Mutating a minibinder against a YCII-related protein

The starting design is an 83-residue minibinder that lays a strand and nearby loops against a strand-rich face of its target, a YCII-related domain-containing protein from Bacteroidota.

Target: MNKELKEQLLLFYQKCDSFKGKTVYIKEYISTHKDNFDRHFTTFSELKFKLNNFGVRLSGGRVFFMADEQMYEIGGDIIIAIKSKENNEFELMEKYSETVYRKSILKFE

Starting binder: GIRIRVRFRIERRGRLVREIDREAVVPEEQGYVVFEIEVEGRRYPIPIVPRRSLNPDKPAEWPASHQPIPVVITITILARELR

Predicted structure:
């Protein structure tokens, strides 16, 4: 992970900590292709919960968005891109392998 | 590894056409599994990244229970290419 991406992630993590108590809306896209998330072999899921806590585990780089009875986990050490949008919306791209990618779109309200 | 039970719901124009039940154990070091699902004579690779139930204060622990984590995937045949 390059230095610029690490810096962007640290800023994102600081913002996430300030979002405790807000509702997070999550769109999850899983694909076999890096560039074709809206075309072939993409699965889609949606989650909505109140963000009770946020954490980043240094061992393994895991990132956690937590509610009372559910959690969304992102592999922080395999993130290859992050994009911040207006209205507390963020896109993260994880690379699990050359043929498995996940895009997470998070919005905090 | 995480045990998952996946139900693939294959739909056409909002109607259920077929259900396929599959199971797998997702290796911890890999973090995903790919199922090949046949729909109308074609095979489609469907990657799944299971969501884990973890205590964030502890290293990743796969569920101790033998109960597979349920996952439901809907595949829609229609309107545009699904490939």
């Amino acid at each position: 992970m390059n230095k610029e991406l690490k810096e962007q992630l640290l800023l994102f993590y600081q913002k996430c900590d300030s979002f405790k108590g807000k509702t997070v809306y999550i769109k999850e896209y899983i694909s076999t292709h890096k560039d074709n998330f809206d075309r072939h072999f993409t699965t889609f899921s949606e989650l909505k919960f109140k963000l009770n806590n946020f954490g980043v585990r240094l061992s393994g780089g895991r990132v956690f968005f937590m509610a009372d009875e559910q959690m969304y986990e992102i592999g922080g050490d395999i993130i290859i891109a992050i994009k911040s949008k207006e209205n507390n919306e963020f896109e993260l791209m994880e690379k699990y392998s050359e043929t498995v990618y996940r895009k997470s779109i998070l919005k905090f309200e | 590894g995480i045990r998952i039970r996946v139900r693939f719901r294959i739909e056409r124009r909002g109607r259920l056409v077929r259900e396929i039940d599959r199971e797998a154990v997702v290796p911890e070091e890999q973090g995903y599994v790919v199922f090949e699902i046949e729909v109308e004579g074609r095979r489609y690779p469907i990657p799944i990244v299971p969501r884990r139930s973890l205590n964030p204060d502890k290293p990743a622990e796969w569920p101790a229970s033998h109960q597979p984590i349920p996952v439901v995937i809907t595949i829609t045949i229609l309107a545009r290419e699904l490939r």

Along the binder's strand, Y44, P45 and P47 rest on a patch that includes the target's I30, T32 and F41. From the loops, Y32 and V49 meet the target's Y96, R51 and R52 form salt bridges, and P56 lies against the target's F64 and M66. All structures and binding outcomes here are predictions, with no measured affinities behind them. Each variant carries one mutation in the binder and is compared with the working design, the best so far.

1. Q: Loop residue V49 packs against the target's I30 and Y96. What does V to E at position 49 do?

A: It is predicted to weaken binding, and the variant has no reliable placement on the target. A carboxylate is probably costly to bury among hydrophobic side chains, particularly with the target's acidic E28 nearby.

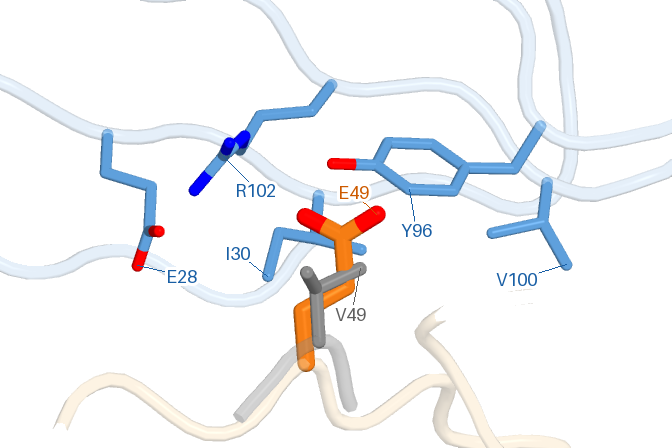
V to E at position 49, overlaid on the earlier pose near target E28, I30, Y96, V100 and R102, with the old side chain gray, the new one orange and target residues blue. Only one of the repeated predictions is pictured each time, with dashes for its possible hydrogen bonds; some don't hold up in repeat predictions, and the text doesn't count them.

2. Q: P47 sits in the binder's strand, against the target's I30, S31, T32 and V100. How does P to R at position 47 fare?

A: The variant is predicted to bind worse, with no dependable pose. Proline offers a compact nonpolar ring and a restrained backbone, and the long, flexible, charged arginine likely replaces neither.

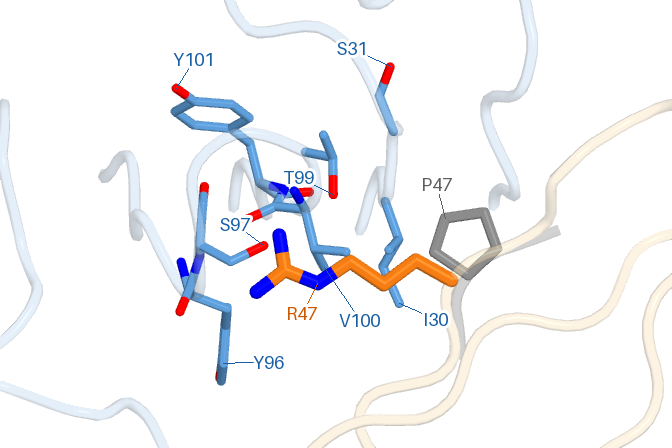
P to R at position 47, overlaid on the earlier pose, with target residues including I30, S31 and V100.

3. Q: Another proline, P56, rests on the target's F64 and M66 from a loop. What about P to S at position 56?

A: Predicted binding is about the same. Serine makes no lasting contact, the pose shifts, and the binder's P45 leaves the target's F41. Those contacts seem dispensable, and the starting design stays as the working design.

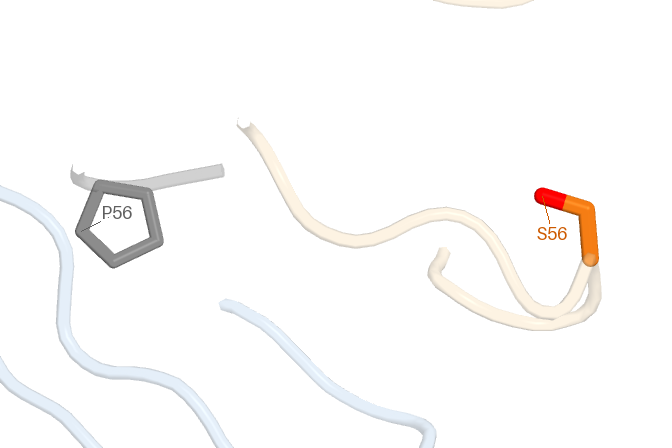
P to S at position 56, with no target residue close enough to draw.

4. Q: Loop residue K58 has no stable contact with the target. Does K to R at position 58 change anything?

A: The prediction barely moves. Arginine keeps the positive charge and likewise finds no lasting partner.

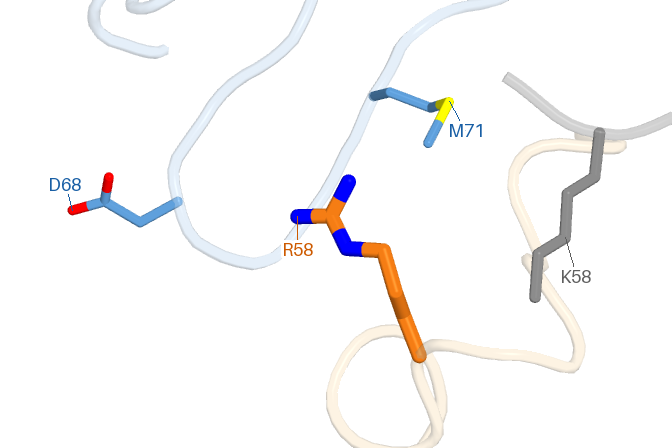
K to R at position 58, with target D68 and M71.

5. Q: The binder's last residue, R83, only grazes the target's F41. What follows from R to Q at position 83?

A: The variant comes out level in the prediction. Glutamine makes no stable contact, and the binder's P45 again loses F41 at no evident cost.

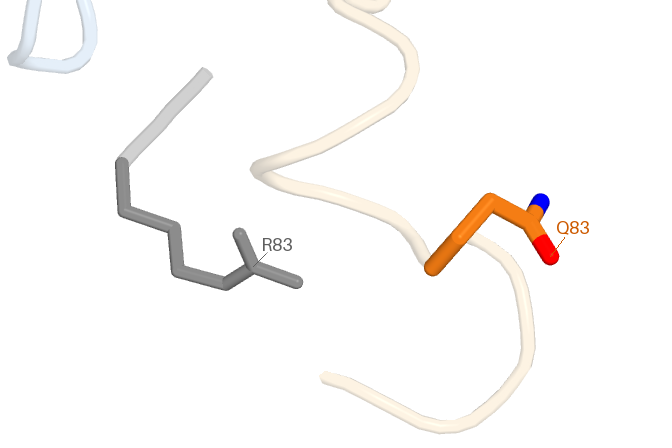
R to Q at position 83, with no target residue within drawing range.

6. Q: Y32 packs against the target's Y96, S97 and V100 and hydrogen-bonds to S97. What is the effect of Y to Q at position 32?

A: This mutation is predicted to diminish binding, leaving the binder's placement uncertain. Glutamine can form hydrogen bonds but has no broad aromatic face, which suggests that the ring's packing matters here.

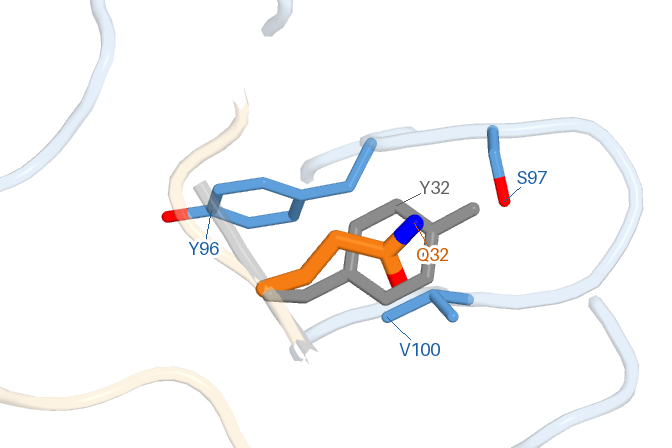
Y to Q at position 32, with target Y96, S97 and V100.

7. Q: P47 still lies against the target's I30, S31, T32 and V100. How does P to L at position 47 compare?

A: It comes out behind in the prediction, and no convincing pose emerges. Leucine is uncharged and hydrophobic, so charge alone is unlikely to explain the arginine result. Proline's shape or backbone restraint may be what counts.

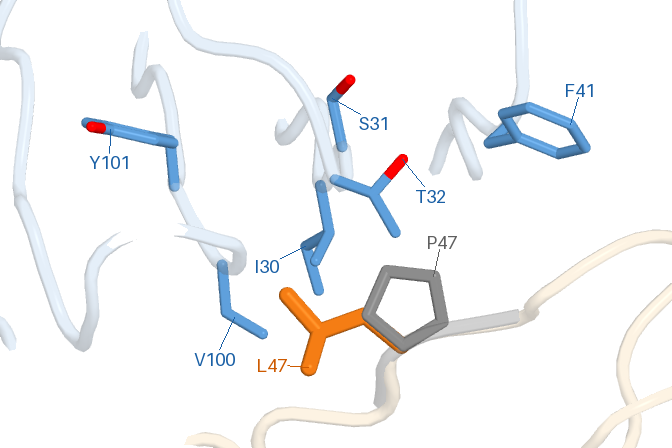
P to L at position 47, overlaid on the earlier pose, with target residues including I30, T32 and F41.

8. Q: The binder's Q30 just brushes the target's Y96. What comes of Q to I at position 30?

A: Predicted binding is essentially unchanged. Isoleucine brushes Y96 just as lightly, so the added hydrophobic surface probably has too little to pack against.

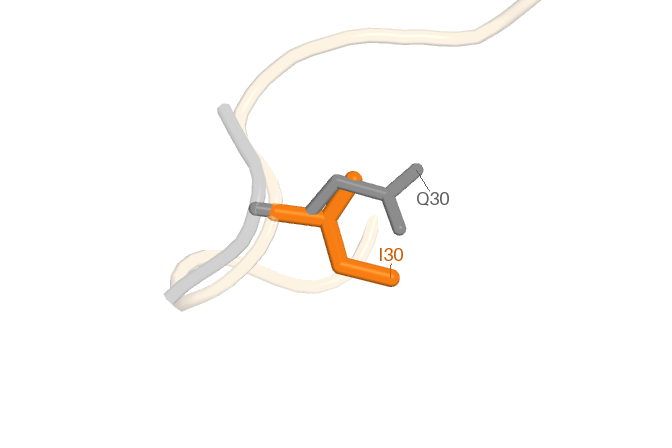
Q to I at position 30, with no target residue near enough to show.

9. Q: Strand residue Y44 leans on the target's F41. What happens with Y to F at position 44?

A: The variant is predicted to bind about as well. Phenylalanine keeps the contact with F41, so the hydroxyl appears unnecessary.

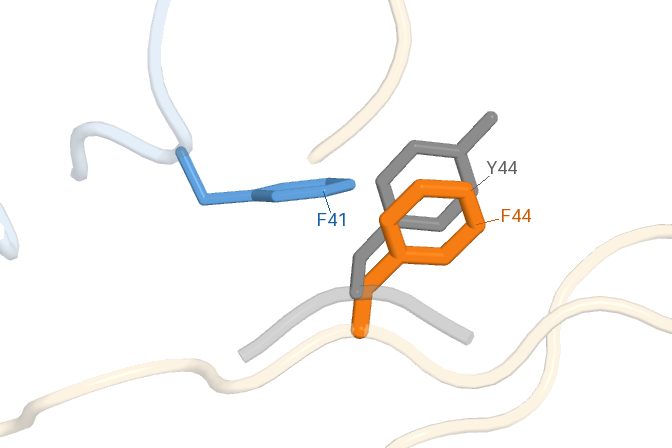
Y to F at position 44, with target F41.

10. Q: Loop residue N55 has no regular partner on the target. What does N to L at position 55 bring?

A: It makes no real difference in the prediction. Leucine finds no partner either, and the working design is still the starting sequence.

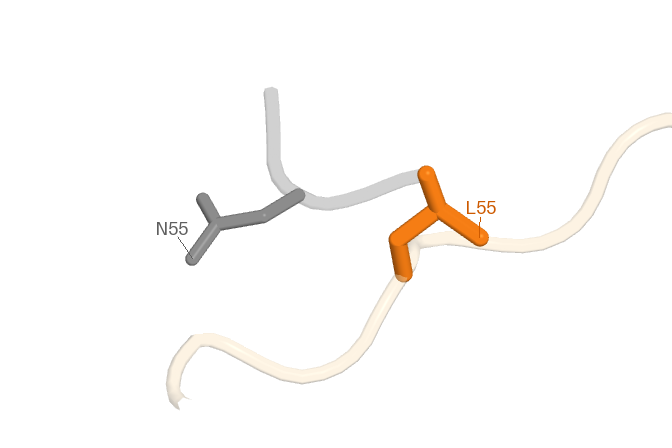
N to L at position 55, with no target residue close enough to draw.

11. Q: I48 sits in the strand between P47 and V49, with no stable target contact of its own. How does I to L at position 48 turn out?

A: It is predicted to boost binding greatly, and this variant becomes the working design. L48 only lightly touches the target's I30 and T43, but the pose shifts. The binder's P47 gains packing and a backbone hydrogen bond with T43, and V49 reaches the target's R102, while P45 gives up F41 and P47 gives up V100. Moving the side chain's branch one carbon farther from the backbone may let the whole strand seat better.

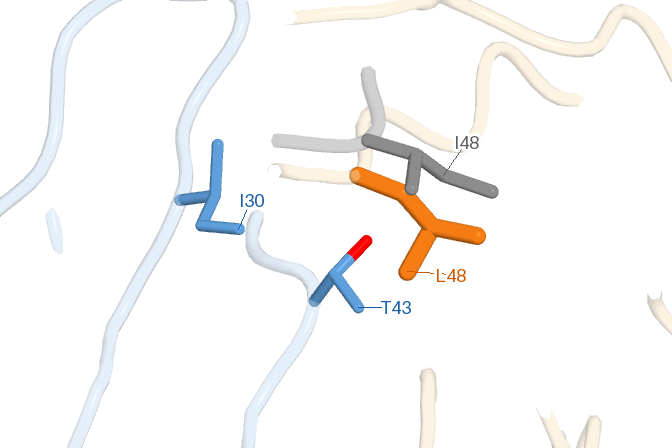
I to L at position 48, with target I30 and T43.

12. Q: In the new working design, S53 hydrogen-bonds to the backbone of the target's E69. What does S to A at position 53 do?

A: The variant is predicted to bind far worse. Alanine barely reaches E69 and the pose moves. The binder's N55 and K58 lose their packing and salt bridge with E69, and P47 stops packing on the target's T43. The serine hydroxyl plausibly holds the binder's loop against the target's.

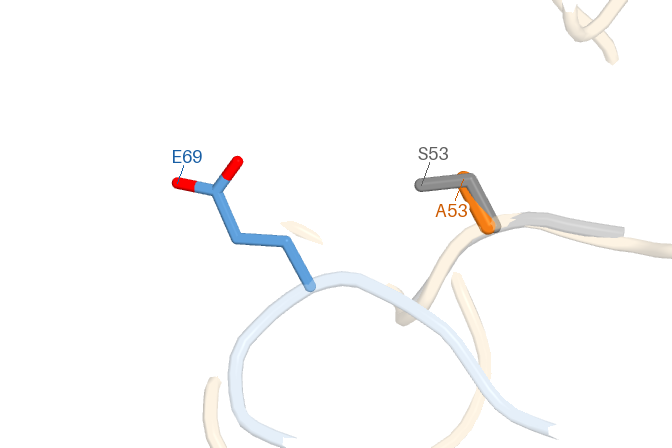
S to A at position 53, with target E69.

13. Q: H66, on another binder strand, packs against the target's F41 and T42 and hydrogen-bonds to the T42 backbone. What about H to A at position 66?

A: This one comes out far behind in the prediction. In the shifted pose, alanine only grazes the target's M71. The binder's P56 picks up the target's E69, but S53, N55 and K58 all lose it. Histidine's flat ring and hydrogen-bonding nitrogens likely help fix the binder's position, and a methyl group supplies neither.

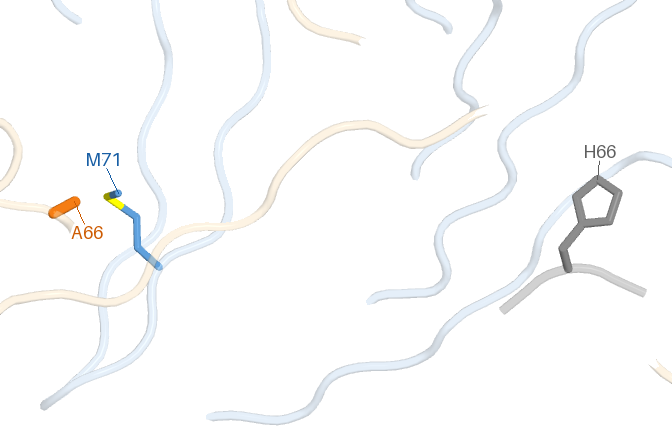
H to A at position 66, with target M71.

14. Q: R52 forms a salt bridge with the target's E73 while lying near the like-charged R62. How does R to N at position 52 fare?

A: It is predicted to weaken binding sharply. Asparagine has no lasting contact, and the pose shifts. The binder's P47 loses its packing on the target's T43, S53 its bond to E69, and L54 its packing on M66. The salt bridge apparently outweighs any repulsion from R62.

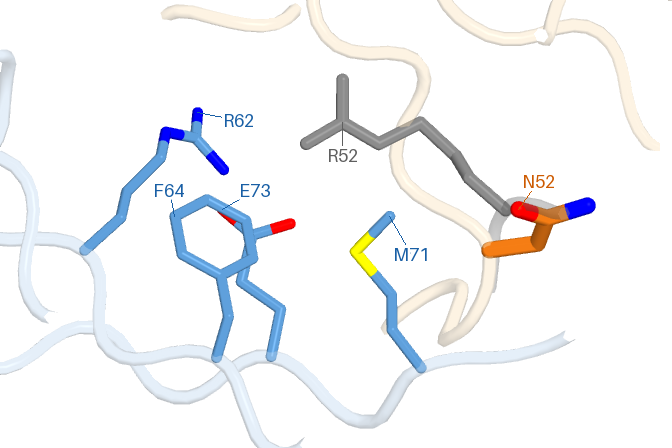
R to N at position 52, with target R62, F64, M71 and E73.

15. Q: T74 lies in a further binder strand and makes no stable contact with the target. What is the result of T to L at position 74?

A: The mutation is predicted to strengthen binding, and it joins L48 in the working design. L74 makes no stable target contact either. Elsewhere, the binder's Q67 gains packing on the target's R39, while P47 loses its packing on T43 and N55 its packing on E69. These exchanges do not clearly explain the gain, which may arise within the binder's own fold.

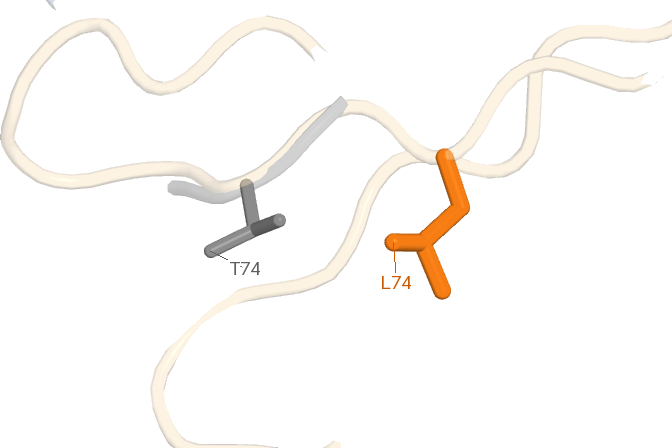
T to L at position 74, with no target residue within drawing range.

16. Q: P47 now packs against the target's I30, S31 and T32, and its backbone hydrogen-bonds to T43. What happens with P to A at position 47?

A: Binding is predicted to diminish greatly, and the binder finds no trustworthy pose. Alanine is small, so crowding cannot be the common cause at this position. Loss of proline's ring, with its close fit and backbone restraint, better suits the results for arginine, leucine and alanine together.

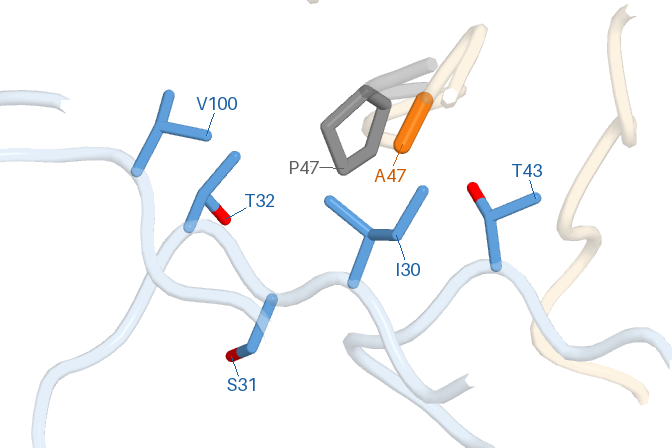
P to A at position 47, overlaid on the earlier pose, with target I30, S31, T32, T43 and V100.

17. Q: R51 makes a salt bridge with the target's E28 and a hydrogen bond with S45. What follows from R to S at position 51?

A: The variant is predicted to bind much worse. Serine merely brushes the target's R62 and E73 in a shifted pose. The binder's K58, E61 and W62 find new contacts, but L48 loses the target's T43 and L54 loses E69. Arginine's reach and charge probably hold this loop in register.

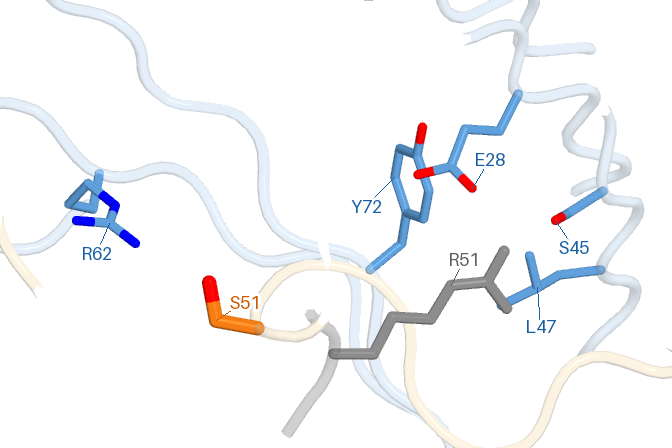
R to S at position 51, with target E28, S45, L47, R62 and Y72.

18. Q: P47 retains its packing on the target's I30, S31 and T32 and its backbone bond to T43. How does P to H at position 47 come out?

A: It comes out well behind in the prediction, without a reliable pose. Histidine has a ring, but one that does not close onto the backbone. Like the other replacements, it probably cannot reproduce proline's geometry.

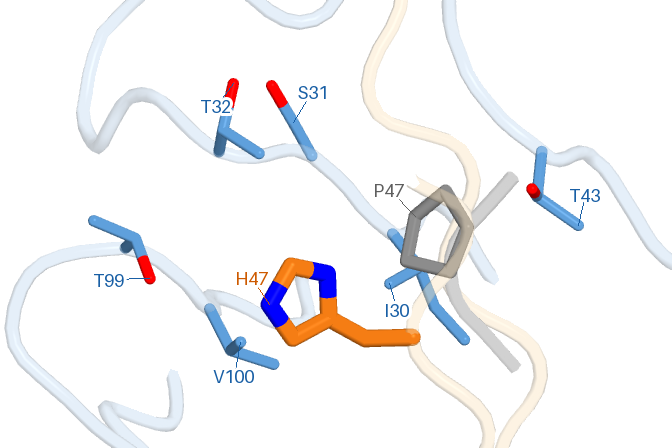
P to H at position 47, overlaid on the earlier pose, with target residues including I30, T32 and T43.

19. Q: N55 now lightly touches the target's E69. What does N to Y at position 55 do?

A: It is predicted to weaken binding substantially. Tyrosine packs against E69 and the binder's R51 gains packing on the target's L47, so the contacts do not account for the loss. Leucine was neutral here, though in the starting design, before the pose shifted.

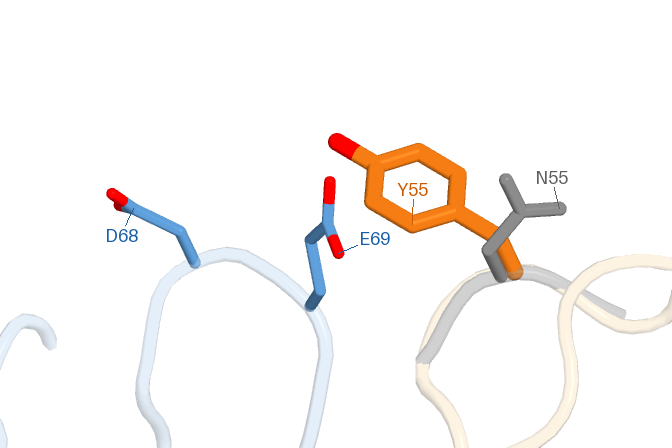
N to Y at position 55, with target D68 and E69.

The best design overall carries I to L at position 48 and T to L at position 74. It is predicted to bind far better than the start, with a confidently modelled interface.

Final binder: GIRIRVRFRIERRGRLVREIDREAVVPEEQGYVVFEIEVEGRRYPIPLVPRRSLNPDKPAEWPASHQPIPVVILITILARELR

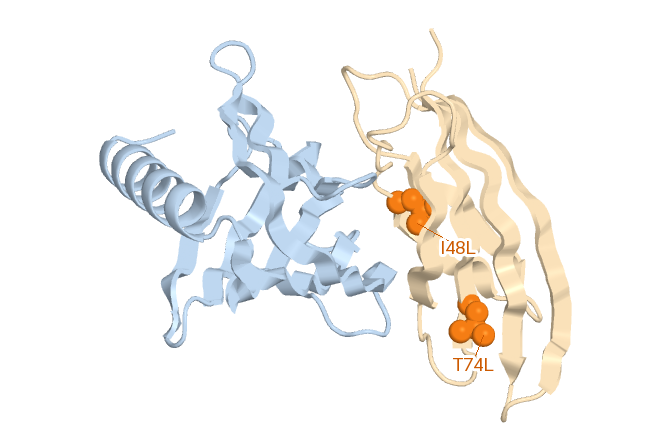
The final complex, with the target pale blue, the binder pale orange and the side chains that differ from the start as orange spheres.

What does this target want from a binder? Around its I30 and Y96, the predictions favor close packing from proline at binder position 47, a nonpolar valine at 49, and an aromatic tyrosine at 32 that also bonds to the target's S97. They favor leucine over isoleucine at 48, beside the target's T43, and leucine over threonine at 74, away from direct contact.

The favored polar anchors are the binder's R51 and R52, paired with the target's E28 and E73, the S53 hydroxyl on the E69 backbone, and the H66 ring against F41 and T42. In the final model, the binder's L54, S65 and Q67 add backbone hydrogen bonds to the target's E69, F44 and R39, though no variant tests those positions.

The predictions argue against replacing P47, trading those anchors for shorter side chains, or placing glutamate at 49, glutamine at 32 or tyrosine at 55. Positions 30, 44, 56, 58 and 83 each tolerate the mutation tried, but only the starting design is tested there.